The binder covers a patch of methionine--tRNA ligase from the Patescibacteria group where an acidic loop lies beside strands bearing nonpolar side chains. It is a minibinder of 89 residues and meets this surface with its second and third helices. None of these binders has been made or tested, so all structures and binding effects are predictions.

Target sequence: MDKKPTITIDDFAKLDIRVGKIIAAEKIPDTDKLIKFSVDLGEEAPRQILSGIAEHFPDPLTLVGKLVPVITNLAPRTIRGHESNGMIMYAVGLPGQGEGENFTTLEPGKEIAVGTLVR

Starting binder sequence: SPAEREIRRIRRRANRVLRRAKRTADRLIAENAGDEARVKLLKRLFKRANSFHKALIAEIENKEPNLQQVRALAGQFQEEADRVQAEAQ

A model of the two together, with the target as the first chain:
Amino acid sequence: MDKKPTITIDDFAKLDIRVGKIIAAEKIPDTDKLIKFSVDLGEEAPRQILSGIAEHFPDPLTLVGKLVPVITNLAPRTIRGHESNGMIMYAVGLPGQGEGENFTTLEPGKEIAVGTLVR
Amino acid sequence: SPAEREIRRIRRRANRVLRRAKRTADRLIAENAGDEARVKLLKRLFKRANSFHKALIAEIENKEPNLQQVRALAGQFQEEADRVQAEAQ
């Protein structure tokens, strides 16, 4: 797999990445892969965020309570009639290296407040 | 069923807790009129509690509510409501 082109620090600085807590998770019934999350980012209300990862998490309730990094400043998207307001970041396994076993959440090494900046 | 009874109890308690938090927030906002920063904090704390209450009710009203998720959301809602009450201490 080829590496992506070089970017600048100014390119990276455009991302607003924060720690969020997954407070609810539900597979969307009419889809093969979409999980709908409610994520607390320390804002006035939790956000709805979709991830196409159901094949890796047959029971999405196992993700409730986890702290995860979230890209918070993506334009809203609508997927299968459901709005998504951000992106949860995951570790994605390499092809041929136990792909299902190596797909997982990224979590802080210690307890930290929701809304904490990731840079 | 036992799960349905527990969910009804959780809903009733959550509704009482939200009403108490609203009364506390409204009272403190009135008492602190003129302190704009304090009023903004109190409004934010209650708005968060109300948002978590809405999330709890949404799960309860699903076609097949998941009891473990109902319990988790109720706990999260209680924590937010407690933050409102703590401002009265």
């Amino acid at each position: 797999m080829d590496k992506k082109p070089t970017i600048t620090i100014d390119d990276f600085a455009k991302l607003d990445i924060r720690v969020g807590k997954i407070i609810a998770a539900e597979k969307i019934p009419d889809t093969d892969k979409l999980i709908k999350f409610s994520v607390d980012l320390g804002e006035e209300a939790p956000r709805q965020i979709l991830s196409g990862i159901a094949e890796h998490f047959p029971d999405p309730l196992t993700l409730v309570g986890k702290l995860v990094p979230v890209i918070t400043n993506l334009a809203p998207r609508t997927i299968r009639g459901h709005e998504s307001n951000g992106m949860i970041m995951y570790a994605v396994g390499l092809p041929g290296q136990g792909e299902g076993e190596n797909f997982t959440t990224l979590e802080p090494g210690k307890e930290i407040a929701v809304g904490t900046l990731v840079r | 069923s036992p799960a349905e009874r527990e969910i009804r109890r959780i809903r009733r308690r959550a509704n009482r807790v939200l009403r108490r938090a609203k009364r506390t927030a409204d009272r403190l906002i009135a008492e602190n009129a003129g302190d704009e920063a304090r009023v903004k904090l109190l409004k934010r704390l209650f708005k968060r509690a109300n948002s978590f209450h809405k999330a709890l009710i949404a799960e309860i009203e699903n076609k097949e509510p998941n009891l473990q998720q109902v319990r988790a959301l109720a706990g999260q809602f209680q924590e937010e409501a407690d933050r409102v009450q703590a401002e009265a201490q």

Each trial alters the incumbent, the best binder so far, which at first is the starting design.

## Trial 1: R48L

If R48L is made, binding is likely to be poorer. The binder's R48, on helix 2, forms a salt bridge with target D40, hydrogen-bonds to the backbone of E43 and rests against E44. Leucine can make neither polar interaction, which may explain why the variant has no reliable placement.

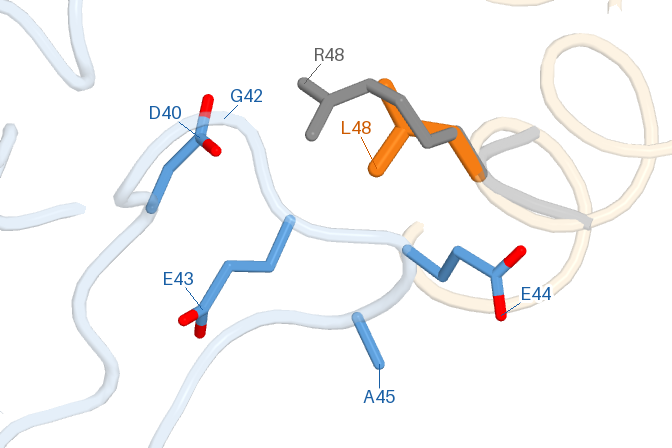
R48L overlaid on the incumbent's pose, with the old side chain gray, the new one orange and target D40, E43 and E44 blue. These views use one predicted model apiece and draw its polar contacts as dashes; only those that persist from model to model count as bonds in the text.

## Trial 2: R48A

Binding-wise, the R48A variant is predicted to be impaired. Its position on the target is uncertain. Alanine is too small to crowd anything, so the likely cause is the loss of arginine's contacts.

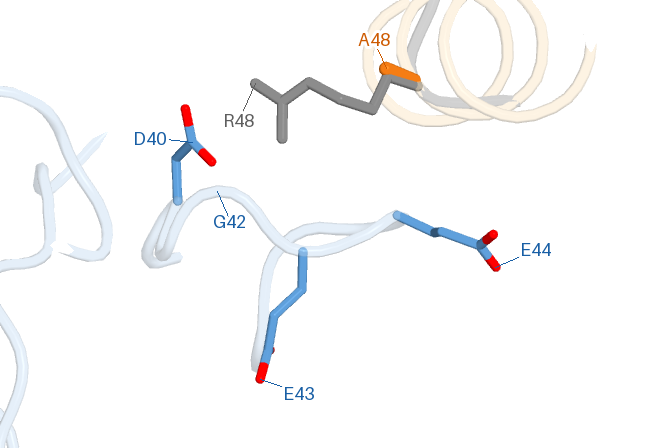
R48A laid onto the incumbent's pose, near target D40, E43 and E44.

## Trial 3: S51Y

Relative to the incumbent, S51Y weakens the predicted association. The binder's S51 hydrogen-bonds to the backbone of target E44 and lies against A45. No dependable complex emerges with tyrosine, whose ring is probably too bulky for so close an approach.

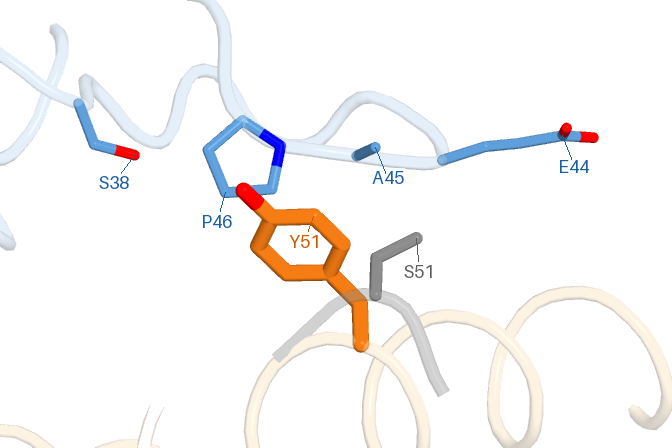
S51Y beside target E44, A45 and P46.

## Trial 4: N62D

With N62D in place, the target is expected to be engaged less well. N62, in a binder loop, only grazes target E26. Aspartate might repel that glutamate, though the modelled arrangement is too uncertain to show this.

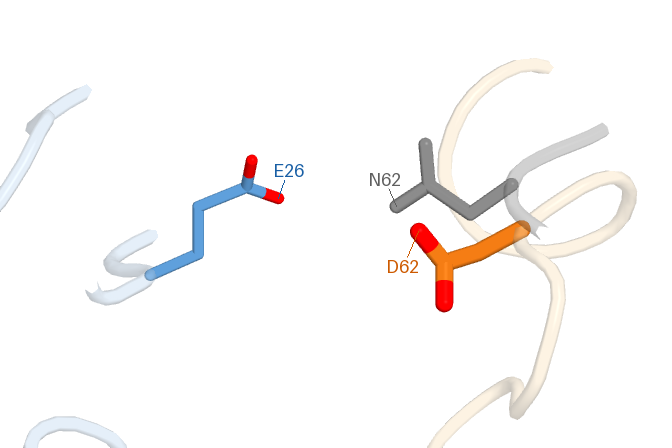
N62D beside target E26.

## Trial 5: L73A

If L73A is made, poorer binding is expected. L73, on binder helix 3, just brushes target I23, yet the alanine variant cannot be placed with confidence. So faint a contact does not explain the result.

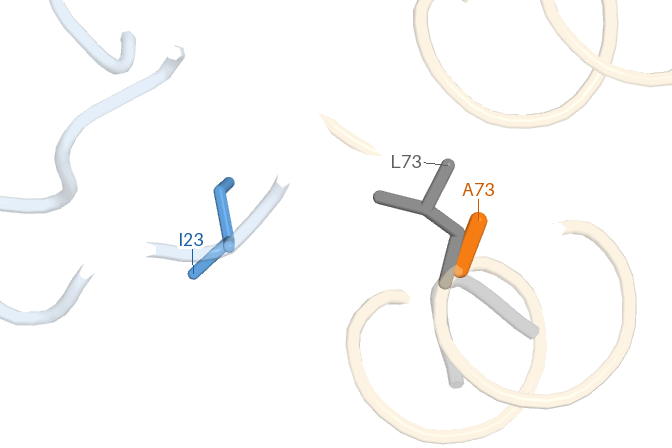
L73A beside target I23.

## Trial 6: R48Y

In predicted binding, the R48Y variant is impaired. It finds no clear seat on the target. Tyrosine offers size and a hydroxyl, but lacks the positive charge that pairs arginine with target D40.

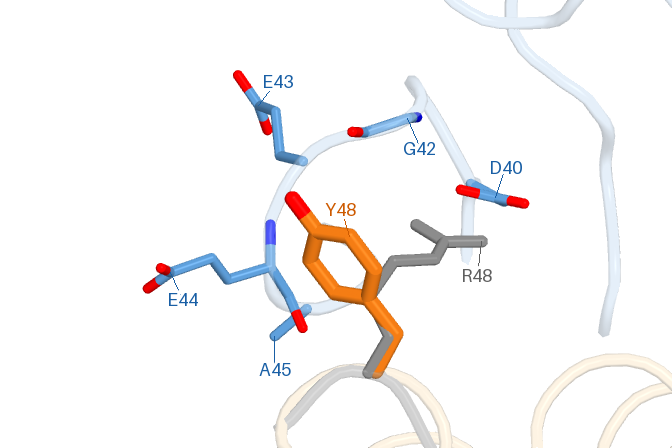
R48Y overlaid on the incumbent's pose, near target D40, E43 and E44.

## Trial 7: R44E

Compared with the incumbent, R44E weakens the computed association. R44, on binder helix 2, donates a hydrogen bond to the backbone of target G42. Glutamate cannot do so and brings negative charge toward an acidic loop, plausibly why the binding mode becomes uncertain.

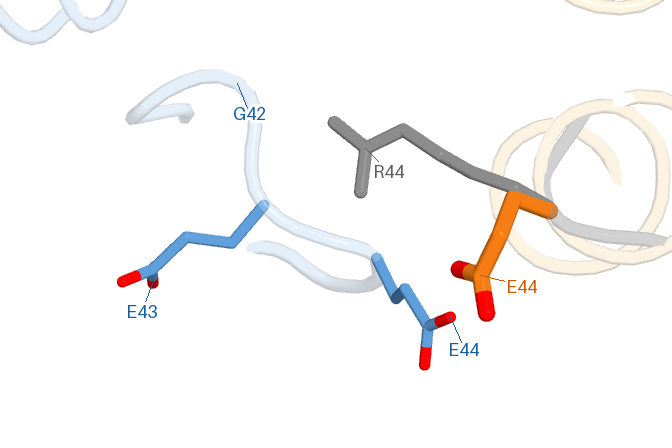
R44E laid onto the incumbent's pose, near target G42, E43 and E44.

## Trial 8: R44V

With R44V in place, modelled engagement is worse than the incumbent's. Valine adds no negative charge, yet the complex is again poorly defined, suggesting that losing the bond to target G42, or the positive charge, is costly in itself.

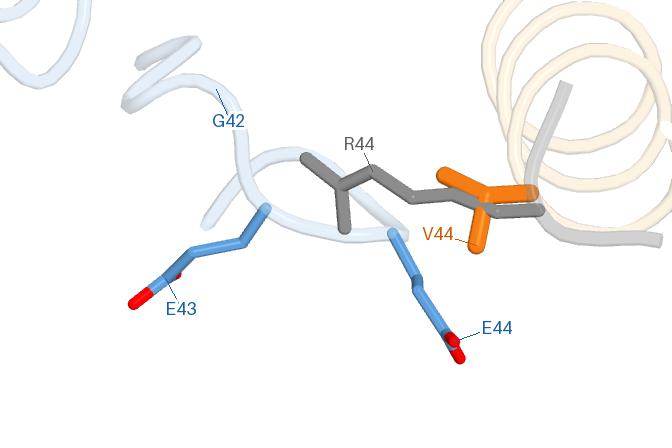
R44V beside target G42, E43 and E44.

## Trial 9: R44Y and R48M

If R44Y and R48M are made together, binding is likely to suffer. Both arginines that grip the target's loop backbone are gone, along with the salt bridge to target D40. No trustworthy pose results, and the two effects cannot be separated.

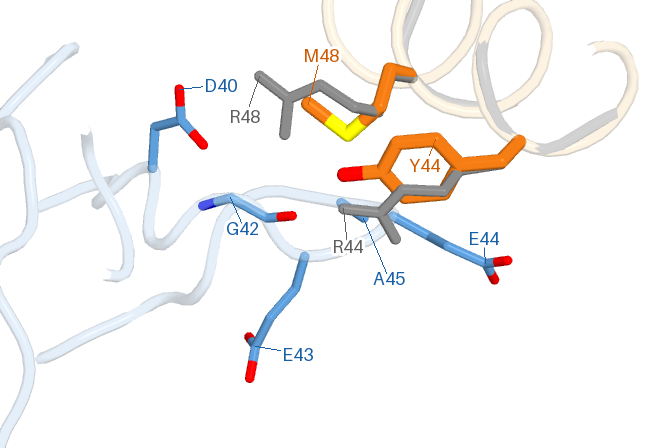
R44Y and R48M overlaid on the incumbent's pose, near target D40, G42 and E43.

## Trial 10: R44Q and R48Q

For binding, the variant with R44Q and R48Q is computed to be impaired. Its docking is unresolved. Glutamine can donate hydrogen bonds but is shorter than arginine and neutral, so polarity alone seems insufficient for the target's acidic loop.

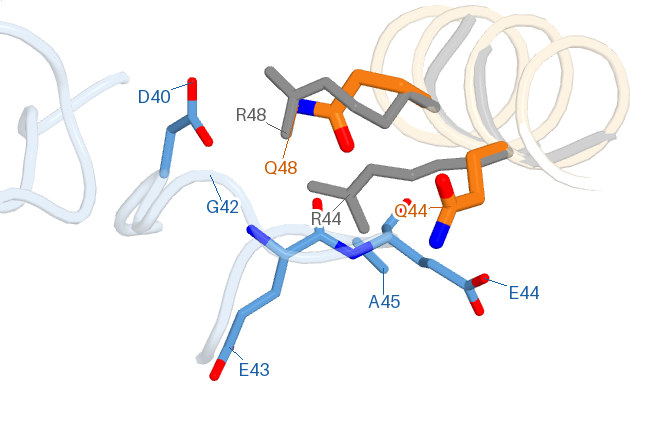
R44Q and R48Q laid onto the incumbent's pose, near target D40, G42 and E43.

## Trial 11: R48M and Q76M

Relative to the incumbent, R48M with Q76M weakens the predicted association. Q76, on binder helix 3, leans on target I23, which methionine could in principle suit. Losing the binder's R48 is the likelier culprit given earlier trials, but neither replacement is isolated and the new contacts are uncertain.

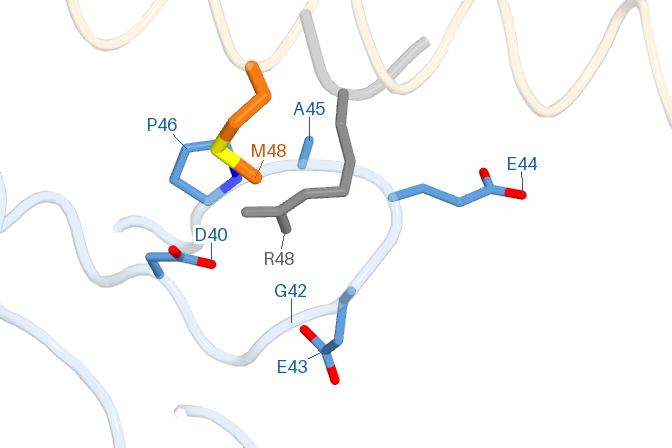
R48M beside target D40, E43 and E44.

## Trial 12: R44K and F52K

With R44K and F52K in place, the target is predicted to be engaged less well. The binder's F52 sits against target I23, D40 and P46. Lysine keeps the charge at position 44, but at 52 it puts a charge in place of a ring among mostly nonpolar partners, which may be what leaves the complex unsettled.

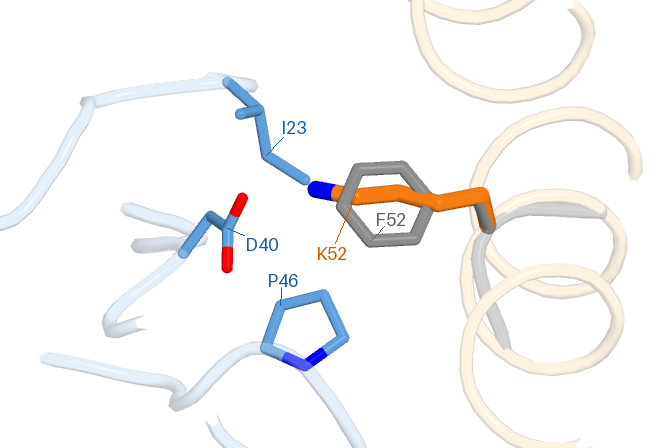
F52K overlaid on the incumbent's pose, near target I23, D40 and P46.

## Trial 13: N62Y

If N62Y is made, binding is likely to be poorer. As with aspartate, no convincing placement appears. Tyrosine is neutral, so repulsion from target E26 cannot account for both results, and asparagine's marginal contact leaves them unexplained.

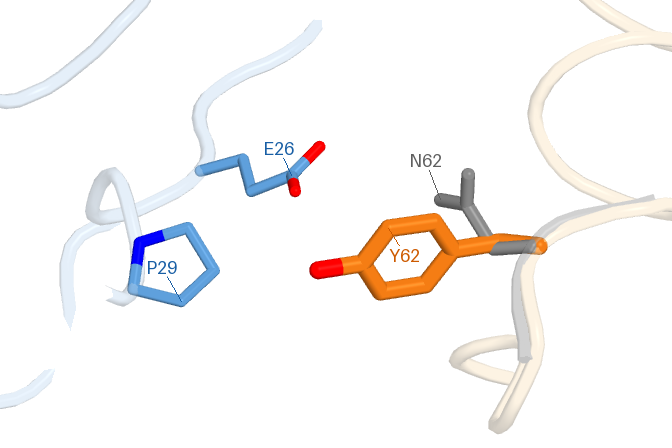
N62Y laid onto the incumbent's pose, near target E26 and P29.

## Trial 14: R44K

Binding-wise, the R44K variant is predicted to be improved, and it succeeds the starting design as incumbent. Lysine retains the positive charge and the hydrogen bond to the backbone of target G42, which glutamate and valine cannot supply. The unchanged contact does not explain its edge over arginine. The result does point to F52K as the liability in trial 12.

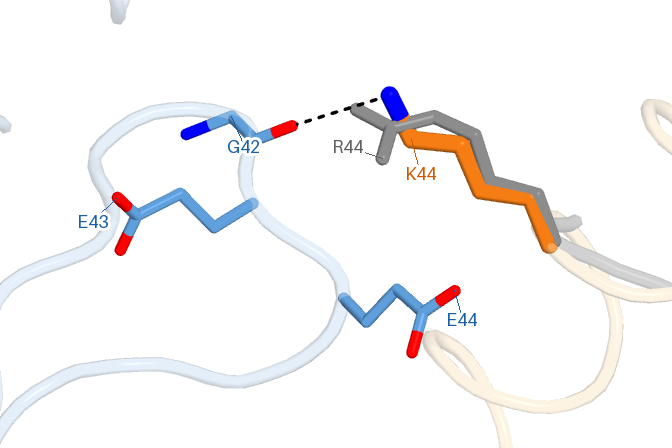
R44K beside target G42, E43 and E44.

## Trial 15: Q76F

Relative to the incumbent, Q76F greatly strengthens the predicted association and is carried forward with R44K. Where glutamine meets only target I23, phenylalanine covers both I23 and V64, probably shielding these nonpolar side chains from water. Elsewhere, binder R48 gains contact with target G42, and binder Q68 with target L61.

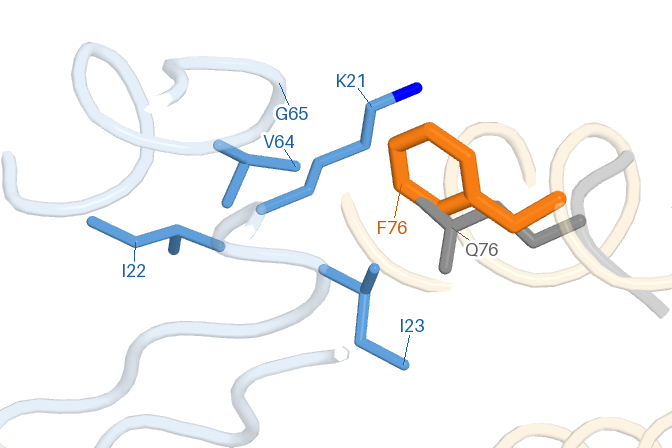
Q76F among target K21, I23, V64 and G65.

## Trial 16: Q69M and A72S

With Q69M and A72S in place, modelled engagement is far worse, so the incumbent stays. In the incumbent, binder Q69 hydrogen-bonds to the backbone of target I23 and A25 while touching A24 and L61. Methionine contacts target A24, A25, L61 and V64 but forms neither bond. Binder residue 72 only skims target V64 as either alanine or serine. The lost hydrogen bonds are the likelier cause, although the paired replacements leave this unproven.

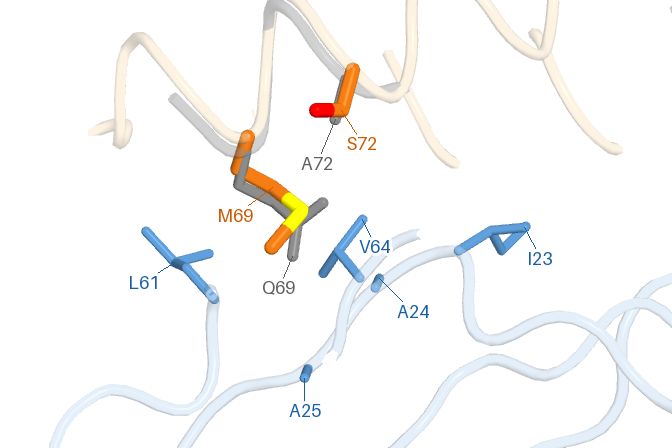
Q69M and A72S beside target I23, A24, A25, L61 and V64.

## Trial 17: F52V

If F52V is made, binding is likely to be far poorer, and the replacement is dropped. The variant has no well-defined pose. Valine is nonpolar but probably too short to span target I23, D40 and P46 as phenylalanine does. Together with F52K, this suggests a need for both bulk and hydrophobicity.

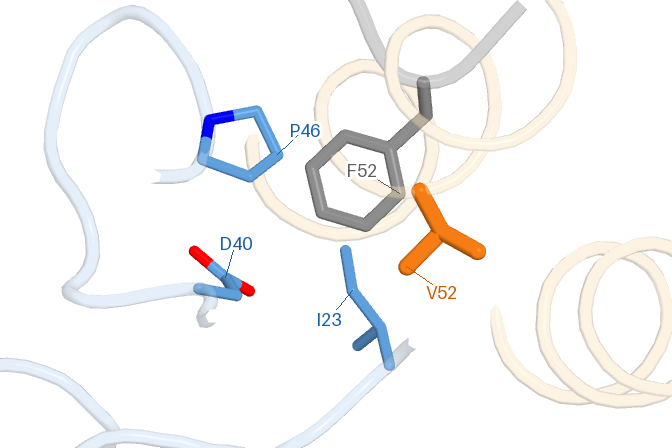
F52V beside target I23, D40 and P46.

## Trial 18: A55L and E80Q

In predicted binding, the variant with A55L and E80Q is improved, and both are kept. Binder A55 has no steady partner, whereas leucine reaches target P46. Binder E80 lies near the like-charged target D40; glutamine removes that charge and makes no lasting contact. Binder R48 also gains packing against target E43. Added nonpolar contact, reduced repulsion or both could be responsible.

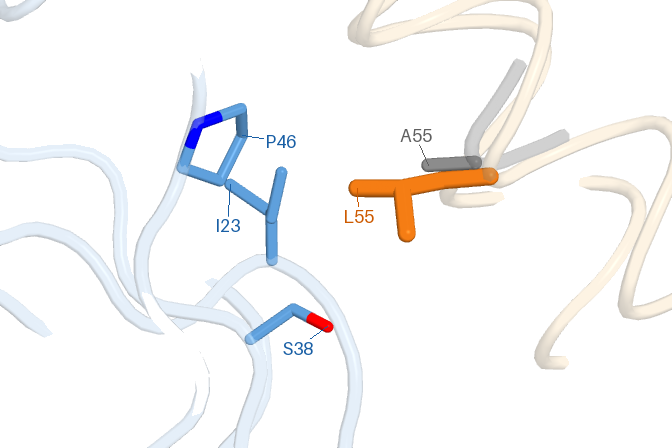
A55L beside target I23, S38 and P46.

## What the target wants

The best design overall carries R44K, A55L, Q76F and E80Q, and is predicted to bind far better than the start.

Final binder sequence: SPAEREIRRIRRRANRVLRRAKRTADRLIAENAGDEARVKLLKKLFKRANSFHKLLIAEIENKEPNLQQVRALAGFFQEQADRVQAEAQ

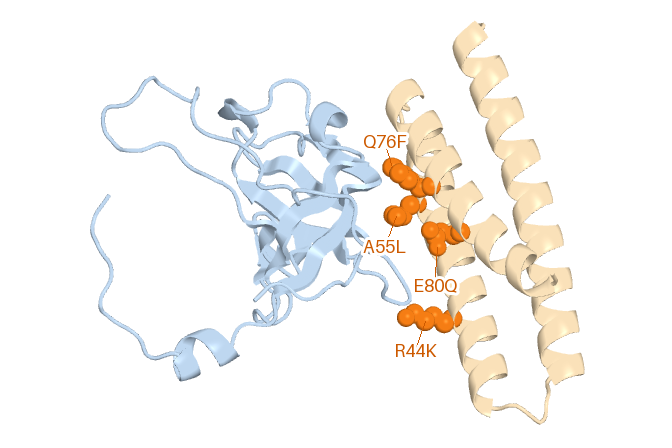
The final complex, with the target pale blue, the binder pale orange and side chains that differ from the start as orange spheres.

At the target's acidic loop, the predictions favor positive side chains and hydrogen bonds to the backbone. Binder R48 pairs with target D40, binder K47 pairs with target E44, and lysine is the best residue tried at binder position 44, bonding to target G42. Binder position 51 appears to need something small and polar, such as serine.

Over the nonpolar surface, the predictions favor large hydrophobic side chains: binder F52 on target I23 and P46, and binder F76 on target I23 and V64. Binder L73 and L55 add packing in the final model, the latter favored together with a neutral residue at 80. Binder Q69 supplies hydrogen bonds to the target's strand backbone, which extra nonpolar contact seems unable to replace.

The predictions argue against removing positive charge at binder positions 44 and 48, putting a bulky ring at 51, or shrinking 52 or 73. They also favor leaving binder N62 alone, even though it scarcely meets the target.